Engineer: The target is the RsbT co-antagonist protein rsbRD N-terminal domain-containing protein from Desulfoluna.

Target sequence: MGIYKHLDNHAKEIIKAWTARFAGSYSSDGSRFIMKEQDPFNNPIGAMAKEGFTDVFALLAGKNEPDPEVLRQKLDPVIRLRAVQAFVPSEGVAFVFPLKTVVKEALKKEIKEGKVTQKDLDGFYNRVDQLSLAAFDIYMACREQIYRLRASEVRTRTLNILKNKDILCEVPEVGTEILPHDVYKNGGFEKSDDDPDRGL

Starting minibinder sequence: SPGRRFKVKISVFRKNGFPDPKLAEKVARNALDDPAVMAARDLAILATASTGKREAVFLPSEDDDGNPVTVAVTAKEIN

Predicted complex (target, then binder):
Amino acid sequence: MGIYKHLDNHAKEIIKAWTARFAGSYSSDGSRFIMKEQDPFNNPIGAMAKEGFTDVFALLAGKNEPDPEVLRQKLDPVIRLRAVQAFVPSEGVAFVFPLKTVVKEALKKEIKEGKVTQKDLDGFYNRVDQLSLAAFDIYMACREQIYRLRASEVRTRTLNILKNKDILCEVPEVGTEILPHDVYKNGGFEKSDDDPDRGL
Amino acid sequence: SPGRRFKVKISVFRKNGFPDPKLAEKVARNALDDPAVMAARDLAILATASTGKREAVFLPSEDDDGNPVTVAVTAKEIN
């Protein structure tokens, strides 16, 4: 029982340090921006990472073994970002491993006082190992989806070129893809043409 | 409930994590003609409306030289 109480007590420190390790996987300038820019509207990378790590850590720090599906749902946005950014797989998911070091450092006092044993740490490290395997699975699924989308775009562009040259053919589909379509067709609200602020 | 209004921002991030505001401006000017960006806008608005938080959708893209970049479409509710 001992480690999960102490993980909860140190949650803010751990999440901050974990977010810093994630940001450190970028260049010095990128890392500084990600950690310093506080407006989520200007810094969606930092905002999503902090929110994702907060949610994931809450599950890992719980007394009960986390539901693997819920854990994957909370991890998915951060891993999806890494896959979109075209990191190689190892770089894309490497931010998970420093969590072991971050937790060990945050609990240094409790370990010295015997309140957190090596057996307790090993149990938590097993959860981090399972998180790392989930991260790899999510990363590969995201990369596969991106490749399928790009292949579909090439087929669509090719078909449009053939139509424009009065050459008709069907582009065969390879596999079944689930794309975000039909979502929010009208938005449920109107934009004003007299207020065209698009973030510039 | 009354009509809800959202503001959308288009950002571009290089692989090193740093923003590219000039490329973001170009993507924003061309957004209406880019179905992927328009879909991302709709998804970001839907997600923001559903959660009450500022949400973002990330798309893979390229700069003019073919280098990979990331387009982020972020929405927030305004009143």
């Amino acid at each position: 029982m001992g480690i999960y109480k102490h993980l909860d007590n140190h949650a803010k420190e751990i999440i901050k340090a974990w977010t810093a390790r994630f940001a450190g996987s970028y260049s010095s300038d990128g890392s500084r921006f990600i950690m310093k820019e506080q407006d989520p509207f200007n810094n969606p990378i930092g905002a999503m990472a902090k929110e994702g790590f907060t949610d994931v850590f809450a599950l890992l720090a719980g007394k009960n073994e986390p539901d693997p599906e819920v854990l994957r749902q909370k991890l998915d946005p951060v891993i999806r970002l890494r896959a979109v950014q075209a990191f190689v797989p190892s770089e894309g998911v490497a931010f998970v491993f420093p969590l072991k070091t971050v937790v060990k450092e945050a609990l240094k006092k409790e370990i010295k006082e015997g309140k957190v044993t090596q057996k307790d740490l090993d149990g938590f490290y097993n959860r981090v190992d399972q998180l790392s395997l989930a991260a790899f699975d999510i990363y590969m699924a995201c990369r596969e989806q991106i490749y399928r989308l790009r292949a579909s775009e090439v087929r669509t562009r090719t078909l449009n070129i053939l139509k424009n040259k009065d050459i008709l053919c069907e582009v065969p589909e390879v596999g079944t893809e689930i794309l975000p379509h039909d979502v929010y067709k009208n938005g449920g609200f109107e934009k004003s043409d007299d207020d065209p602020d698009r973030g510039l | 409930s009354p009509g809800r209004r959202f503001k959308v921002k288009i950002s571009v991030f290089r692989k090193n994590g740093f923003p590219d505001p000039k490329l973001a401006e170009k993507v924003a000017r061309n957004a209406l003609d880019d179905p992927a960006v328009m879909a991302a806008r709709d998804l970001a608005i839907l997600a923001t409306a559903s959660t009450g938080k500022r949400e973002a959708v990330f798309l893979p893209s390229e700069d003019d030289d073919g280098n990979p970049v990331t387009v982020a479409v972020t929405a927030k509710e305004i009143n």

All the structures and binding effects we discuss are computed predictions that only experiments could confirm.

For the first round, imagine a binder that differs from the starting one only by Leu32→Thr and Thr74→Asp. How would its affinity compare?

Analyst: Its predicted affinity is lower, so the starting design remains our reference, the best so far. The binder's Leu32, in helix 1, has no stable contact with the target, while its Thr74, in strand 3, rests against target Phe41. With both replaced, the binder cannot be placed reliably. A carboxylate beside that aromatic ring may be unfavorable, but the two substitutions can't be judged separately.

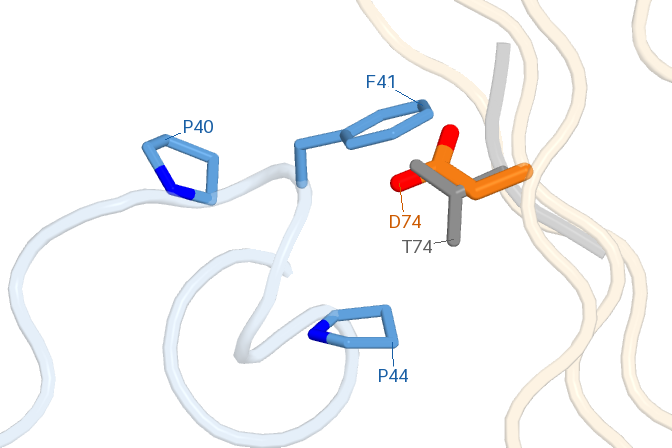
Thr74→Asp, with the old side chain in gray, the new one in orange and target Pro40, Phe41 and Pro44 in blue. In every panel, a dashed line is a polar contact in that particular model; only those that persist from model to model count as bonds in the text.

Engineer: Verdict on Leu43→Ala, in the binder's helix 2?

Analyst: Predicted to be beneficial, and this variant becomes the reference. Neither leucine nor alanine touches the target consistently. The binder shifts, bringing its Phe18 against target Gly30 and taking its Arg54 off target Phe41. The benefit may be indirect, as these contacts don't clearly explain it.

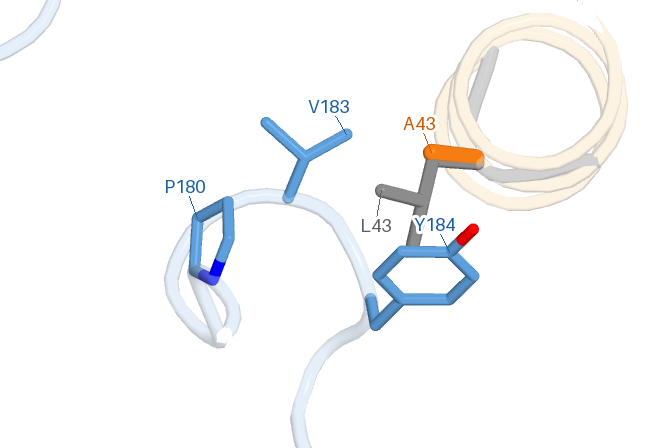
Leu43→Ala, shown with target Pro180, Val183 and Tyr184.

Engineer: How does Lys15→Ile affect the binder's recognition of the target?

Analyst: Recognition is predicted to suffer, so the lysine stays. From its binder loop, Lys15 donates a hydrogen bond to the backbone of target Ala86 and lies against target Phe87. Isoleucine still meets Phe87, but its side chain cannot form that bond, and the binder adopts a different pose. Nonpolar contact alone seems a poor replacement here.

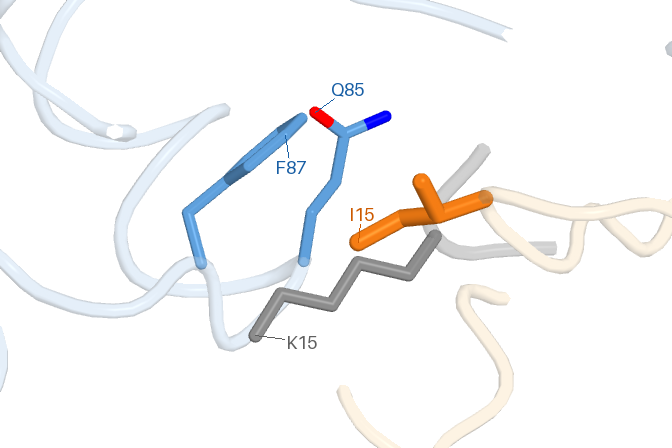
Lys15→Ile near target Gln85 and Phe87, with the old binder overlaid on the new pose.

Engineer: Suppose the only change is Phe13→Asp, in the binder's strand 1. Where would affinity stand?

Analyst: Far below the reference, by prediction. Phe13 nestles against a hydrophobic patch formed by target Phe33, Pro44 and Ile45, and with aspartate no dependable binding arrangement emerges. The likely cost is losing the ring while bringing a charge to a surface that cannot make up for the water it must shed.

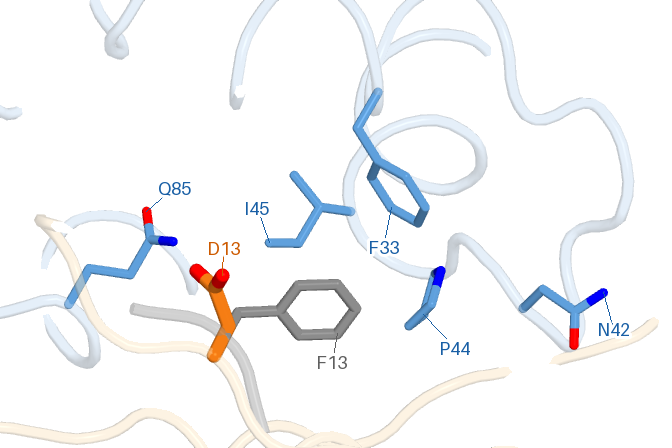
Phe13→Asp overlaid on the earlier pose, with target Phe33, Pro44 and Ile45.

Engineer: Your assessment of Phe58→Lys, in the binder's strand 2?

Analyst: Strongly detrimental to predicted binding. Phe58 covers target Pro44, Ile45, Met48, Leu81 and Val84, all nonpolar, and the lysine variant has no well-defined position on the target. Lysine offers some hydrocarbon, but its charged tip is probably costly to bury among those residues.

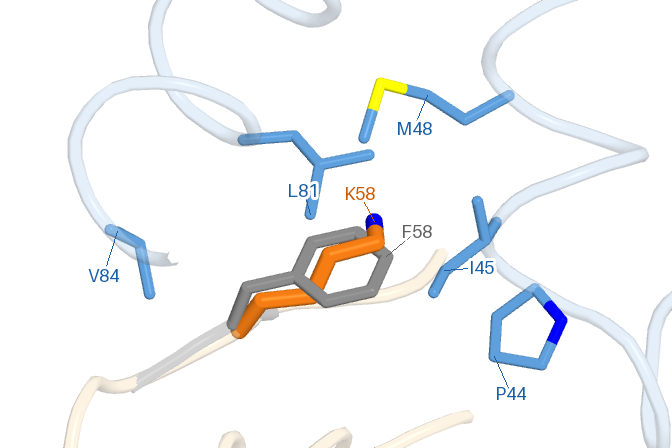
Phe58→Lys superimposed on the earlier pose, with target Pro44, Ile45, Met48, Leu81 and Val84.

Engineer: I wonder what Phe58→Trp does to recognition.

Analyst: Modelled recognition suffers, though less than with lysine, and Phe58 is kept. Tryptophan retains target Pro44, Ile45, Leu81 and Val84, but the binder moves and the contact with target Met48 disappears. My inference is that the patch needs the appropriate shape as well as nonpolar chemistry, and the larger indole fits less well.

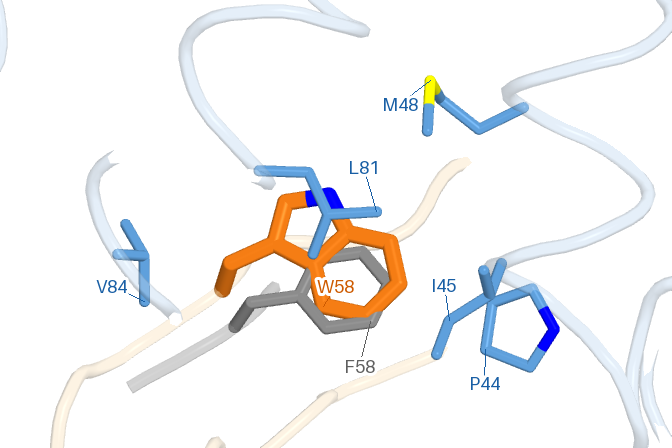
Phe58→Trp among target Pro44, Ile45, Met48, Leu81 and Val84.

Engineer: Picture the reference with just Pro19→Tyr, in a binder loop. How would the affinities compare?

Analyst: The variant's is expected to be lower. Tyrosine leans on target Phe33 as proline does, but the pose shifts and nearby binder residues lose contacts. Phe13 leaves target Phe33, Lys15 loses its hydrogen bond to target Ala86, and Phe18 separates from target Asp29. Proline's rigid backbone may hold the loop in a shape that supports them.

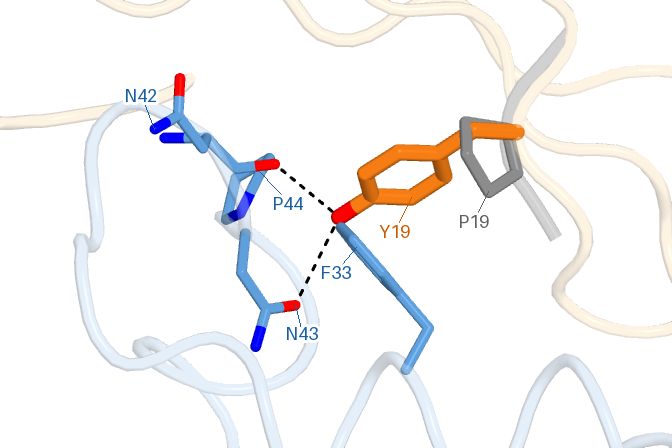
Pro19→Tyr with target Phe33, Asn42, Asn43 and Pro44, the old binder superimposed on the new pose.

Engineer: What's the verdict on Ala43→Trp, back in the binder's helix 2?

Analyst: Detrimental in the prediction. Like alanine, tryptophan finds no lasting partner on the target. The binder repositions so that its Thr74 hydrogen-bonds to the backbone of target Phe41 and touches target Pro44. Those added contacts leave the decline unexplained.

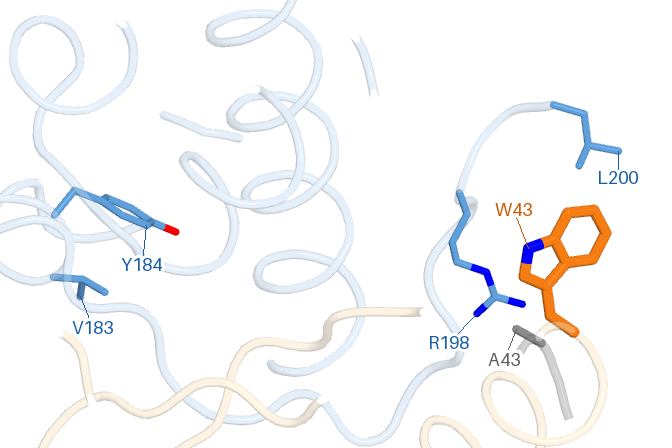
Ala43→Trp, shown with target Val183, Tyr184, Arg198 and Leu200.

Engineer: And how well does the binder recognise the target with Ala43→Gln?

Analyst: Predicted recognition looks essentially the same, so the reference keeps alanine. Glutamine makes no persistent contact either. As the pose shifts, binder Arg54 gains contact with target Phe41 and loses a salt bridge to target Asp39. Since alanine and glutamine both fare better than leucine and tryptophan, position 43 may disfavor large hydrophobic groups.

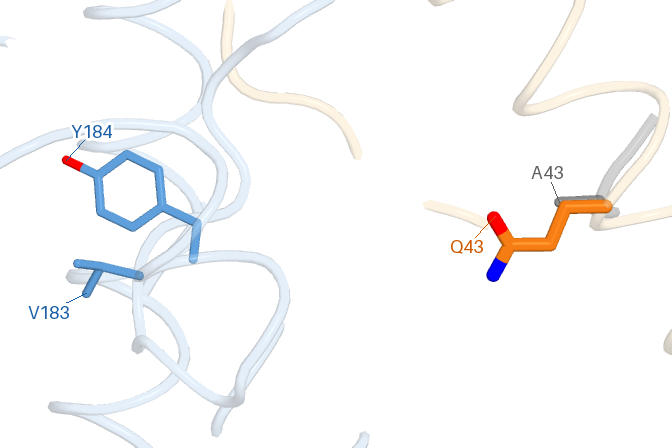
Ala43→Gln, shown with target Val183 and Tyr184.

Engineer: Imagine changing only the binder's Phe13→Leu. What happens to affinity?

Analyst: It is predicted to fall far below the reference. Where phenylalanine sits against target Phe33, Pro44 and Ile45, leucine yields no convincing complex. Leucine is nonpolar, so charge cannot be the whole story at this position. Together with the aspartate result, this suggests a need for the broad, flat ring.

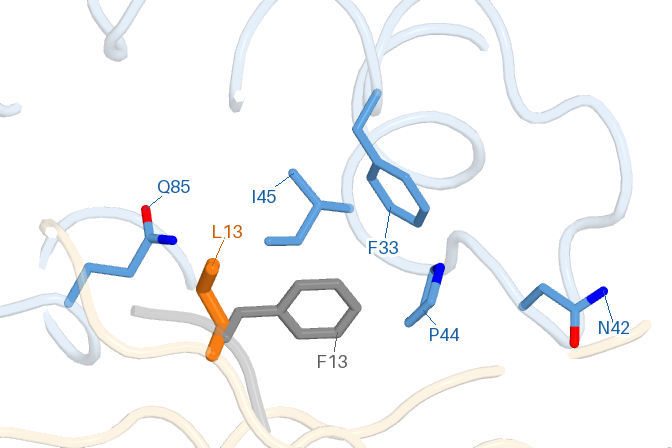
Phe13→Leu placed on the earlier pose, with target Phe33, Pro44 and Ile45.

Engineer: Verdict on a round combining Phe58→Glu and Lys76→Ala?

Analyst: Highly detrimental, as computed, and the binder's placement becomes uncertain. It gives up the ring that spans the target's nonpolar surface around Ile45 and Leu81, along with the strand 3 lysine that lies against target Phe41. A charge at position 58 is a plausible cause, given Phe58→Lys, but the share due to Lys76→Ala is unknown.

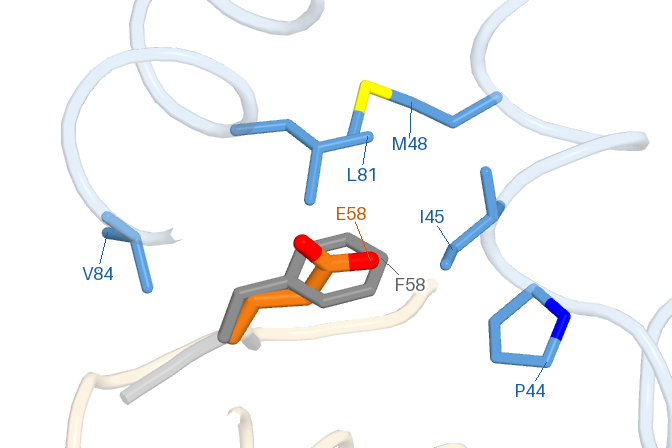
Phe58→Glu overlaid on the earlier pose, with target Pro44, Ile45, Met48, Leu81 and Val84.

Engineer: Help me understand the effect of the binder substitution Lys15→Tyr on recognition.

Analyst: Recognition is expected to suffer. Tyrosine keeps the contact with target Phe87, but the hydrogen bond to the backbone of target Ala86 goes and the binder shifts. Tyrosine does have a donor, its hydroxyl, though the rigid ring may be unable to aim it as flexible lysine aims its amine.

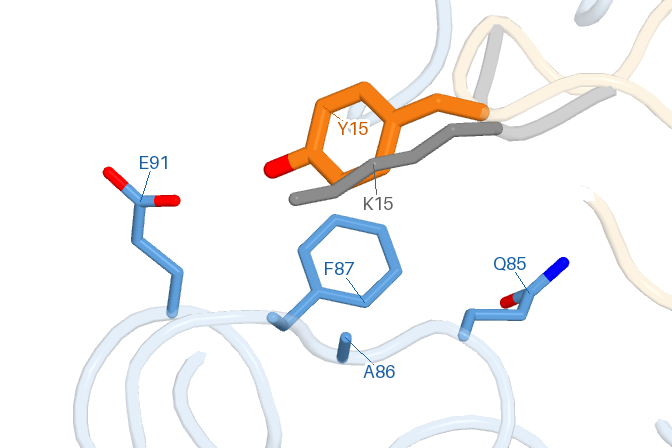
Lys15→Tyr with target Gln85, Ala86, Phe87 and Glu91.

Engineer: If the sole difference were Lys15→Arg, how would affinity compare?

Analyst: Predicted affinity is roughly unchanged, and lysine stays in the reference. Arginine preserves the bond to target Ala86 while losing contact with target Phe87, and elsewhere binder Arg54 picks up target Phe41. Isoleucine and tyrosine keep Phe87, lose the bond and do worse, so the hydrogen bond appears to be the more valuable interaction.

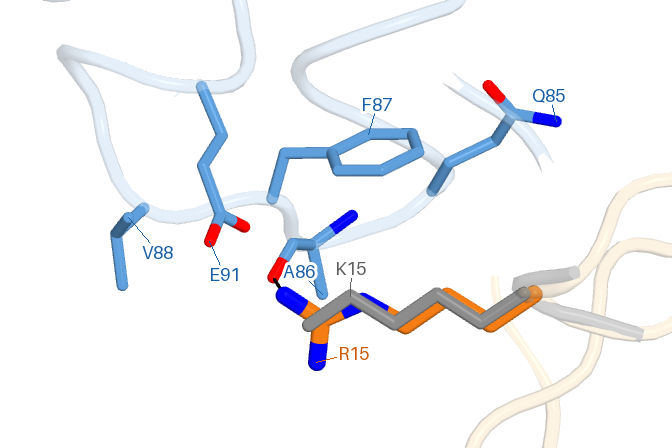
Lys15→Arg with target Gln85, Ala86, Phe87, Val88 and Glu91.

Engineer: Your call on Phe18→Thr, in the binder loop after strand 1?

Analyst: Beneficial, according to the prediction, so Thr18 joins Ala43 in the new reference. Phenylalanine touches target Asp29, Gly30 and Phe33, whereas threonine touches only Asp29. A small polar group may suit that acidic neighbor better, or may give the binder room to settle. The pose does shift, with binder Arg54 trading its salt bridge to target Asp39 for contact with target Phe41. That same trade accompanies the neutral Ala43→Gln, however, so it is unlikely to explain the gain alone.

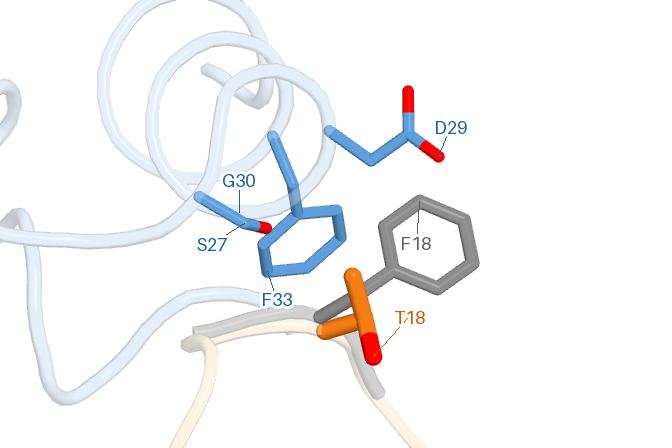
Phe18→Thr with target Ser27, Asp29, Gly30 and Phe33.

Engineer: What does Ala72→Glu, in the binder's strand 3, mean for recognition?

Analyst: Predicted recognition suffers badly. Alanine only grazes target Pro44, yet with glutamate there is no trustworthy bound pose. A longer, charged side chain probably has too little room or water beside that nonpolar ring. Even a position with little contact can be tightly constrained.

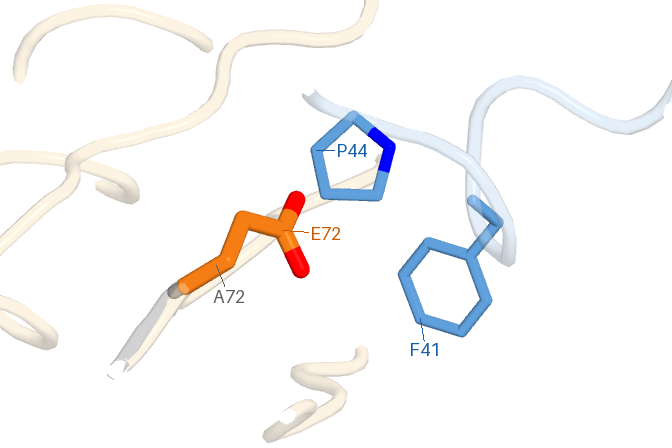
Ala72→Glu superimposed on the earlier pose, with target Phe41 and Pro44.

Engineer: Consider the reference with both Phe13→Asp and Leu59→Ile. How would its affinity compare?

Analyst: The computed affinity is much lower. In the reference, binder Phe13 engages target Phe33, Pro44 and Ile45, while binder Leu59, in strand 2, just brushes target Val84. The variant cannot be positioned with any certainty. Phe13→Asp alone does similar damage in the earlier round and could account for this, so we learn little about isoleucine at 59.

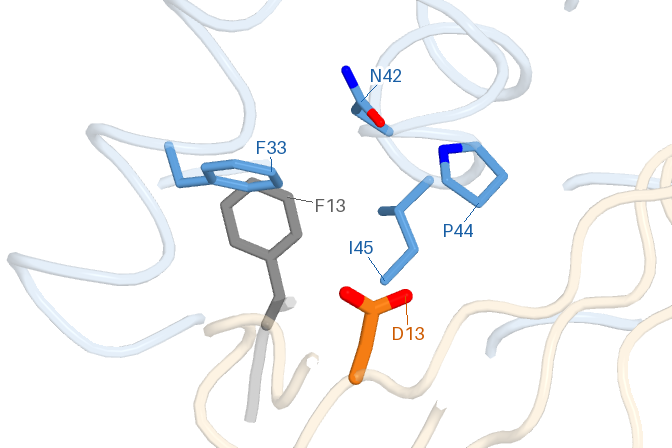
Phe13→Asp with target Phe33, Asn42, Pro44 and Ile45.

Engineer: Verdict on Thr70→Glu with Thr74→Ile, both in the binder's strand 3?

Analyst: Predicted to be severely detrimental, although both positions gain contacts. Glu70 keeps threonine's contact with target Val84 and adds packing and a hydrogen bond with target Gln85. Ile74 keeps target Phe41 and reaches target Pro44. But the binder shifts, and its Lys15 loses the bond to target Ala86. That loss, or a charge placed near Val84, may outweigh the additions, though neither substitution can be singled out.

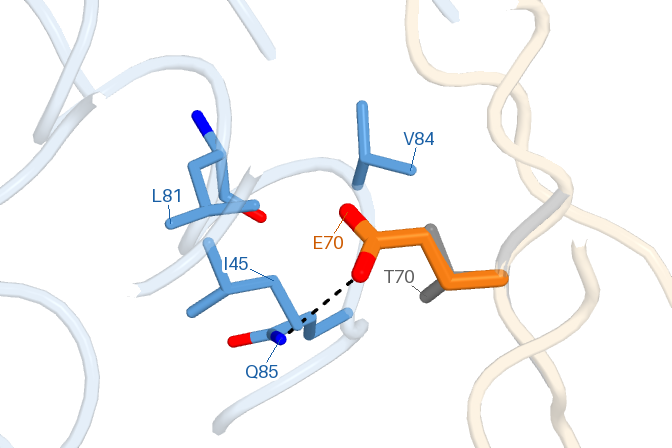
Thr70→Glu with target Ile45, Leu81, Val84 and Gln85, the old binder overlaid on the new pose.

Engineer: I wonder how recognition responds to Leu32→Pro together with Arg54→Val.

Analyst: It improves greatly in the prediction, and both substitutions enter the reference. Binder position 32, in helix 1, has no regular target contact as leucine or proline. At loop position 54, valine meets target Pro40 and Phe41, just as arginine does. A compact hydrophobic group may suit those rings better than a long charged one, and proline could alter the helix. The contact partners are unchanged, so they don't reveal which substitution matters.

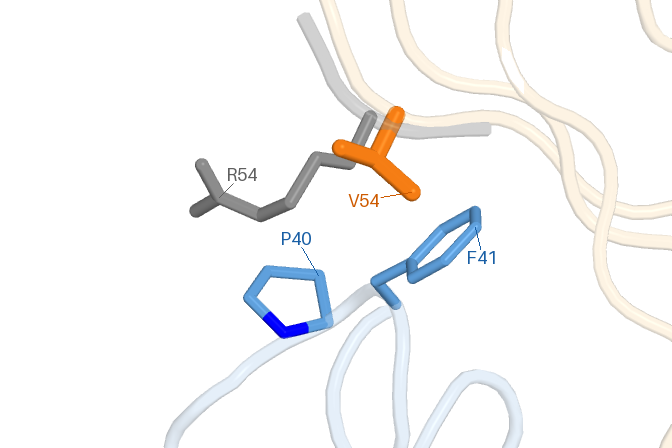
Arg54→Val beside target Pro40 and Phe41.

Engineer: Which design ranks best overall?

Analyst: This last reference, carrying Phe18→Thr, Leu32→Pro, Leu43→Ala and Arg54→Val. It is predicted to bind far better than the starting design, with a confidently modelled interface.

Final sequence: SPGRRFKVKISVFRKNGTPDPKLAEKVARNAPDDPAVMAARDAAILATASTGKVEAVFLPSEDDDGNPVTVAVTAKEIN

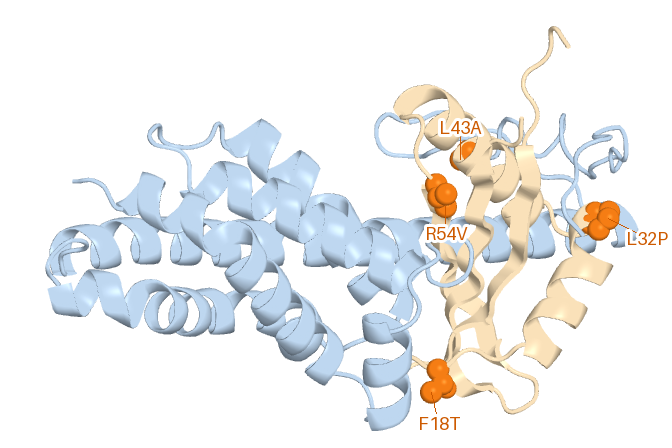
The whole final complex, with the target in pale blue, the binder in pale orange and side chains that differ from the start as orange spheres.

Engineer: So what does this target want from a binder?

Analyst: The predictions favor phenylalanine at binder positions 13 and 58, covering the hydrophobic surface of target Phe33, Pro44, Ile45 and Leu81. Position 15 does best with a long, flexible donor, lysine or arginine, that reaches the backbone of target Ala86. In the same binder loop, threonine is preferred to phenylalanine at 18, and proline to tyrosine at 19.

The best design also surrounds target Phe41 with binder Lys7, Lys9, Val54, Thr74 and Lys76, though Val54 is supported only in combination with Pro32. Binder Lys9 and Asn16 hydrogen-bond to target Asn42 and Ser27 respectively, and binder Lys53 forms a salt bridge with target Glu51, but no round tests those links.

In the binder, the predictions argue against charges at 13, 58 and 72, against leucine at 13 or tryptophan at 58, and against large hydrophobic groups at 43. They favor keeping the central rings and the Lys15 hydrogen bond in place over adding contacts at their expense.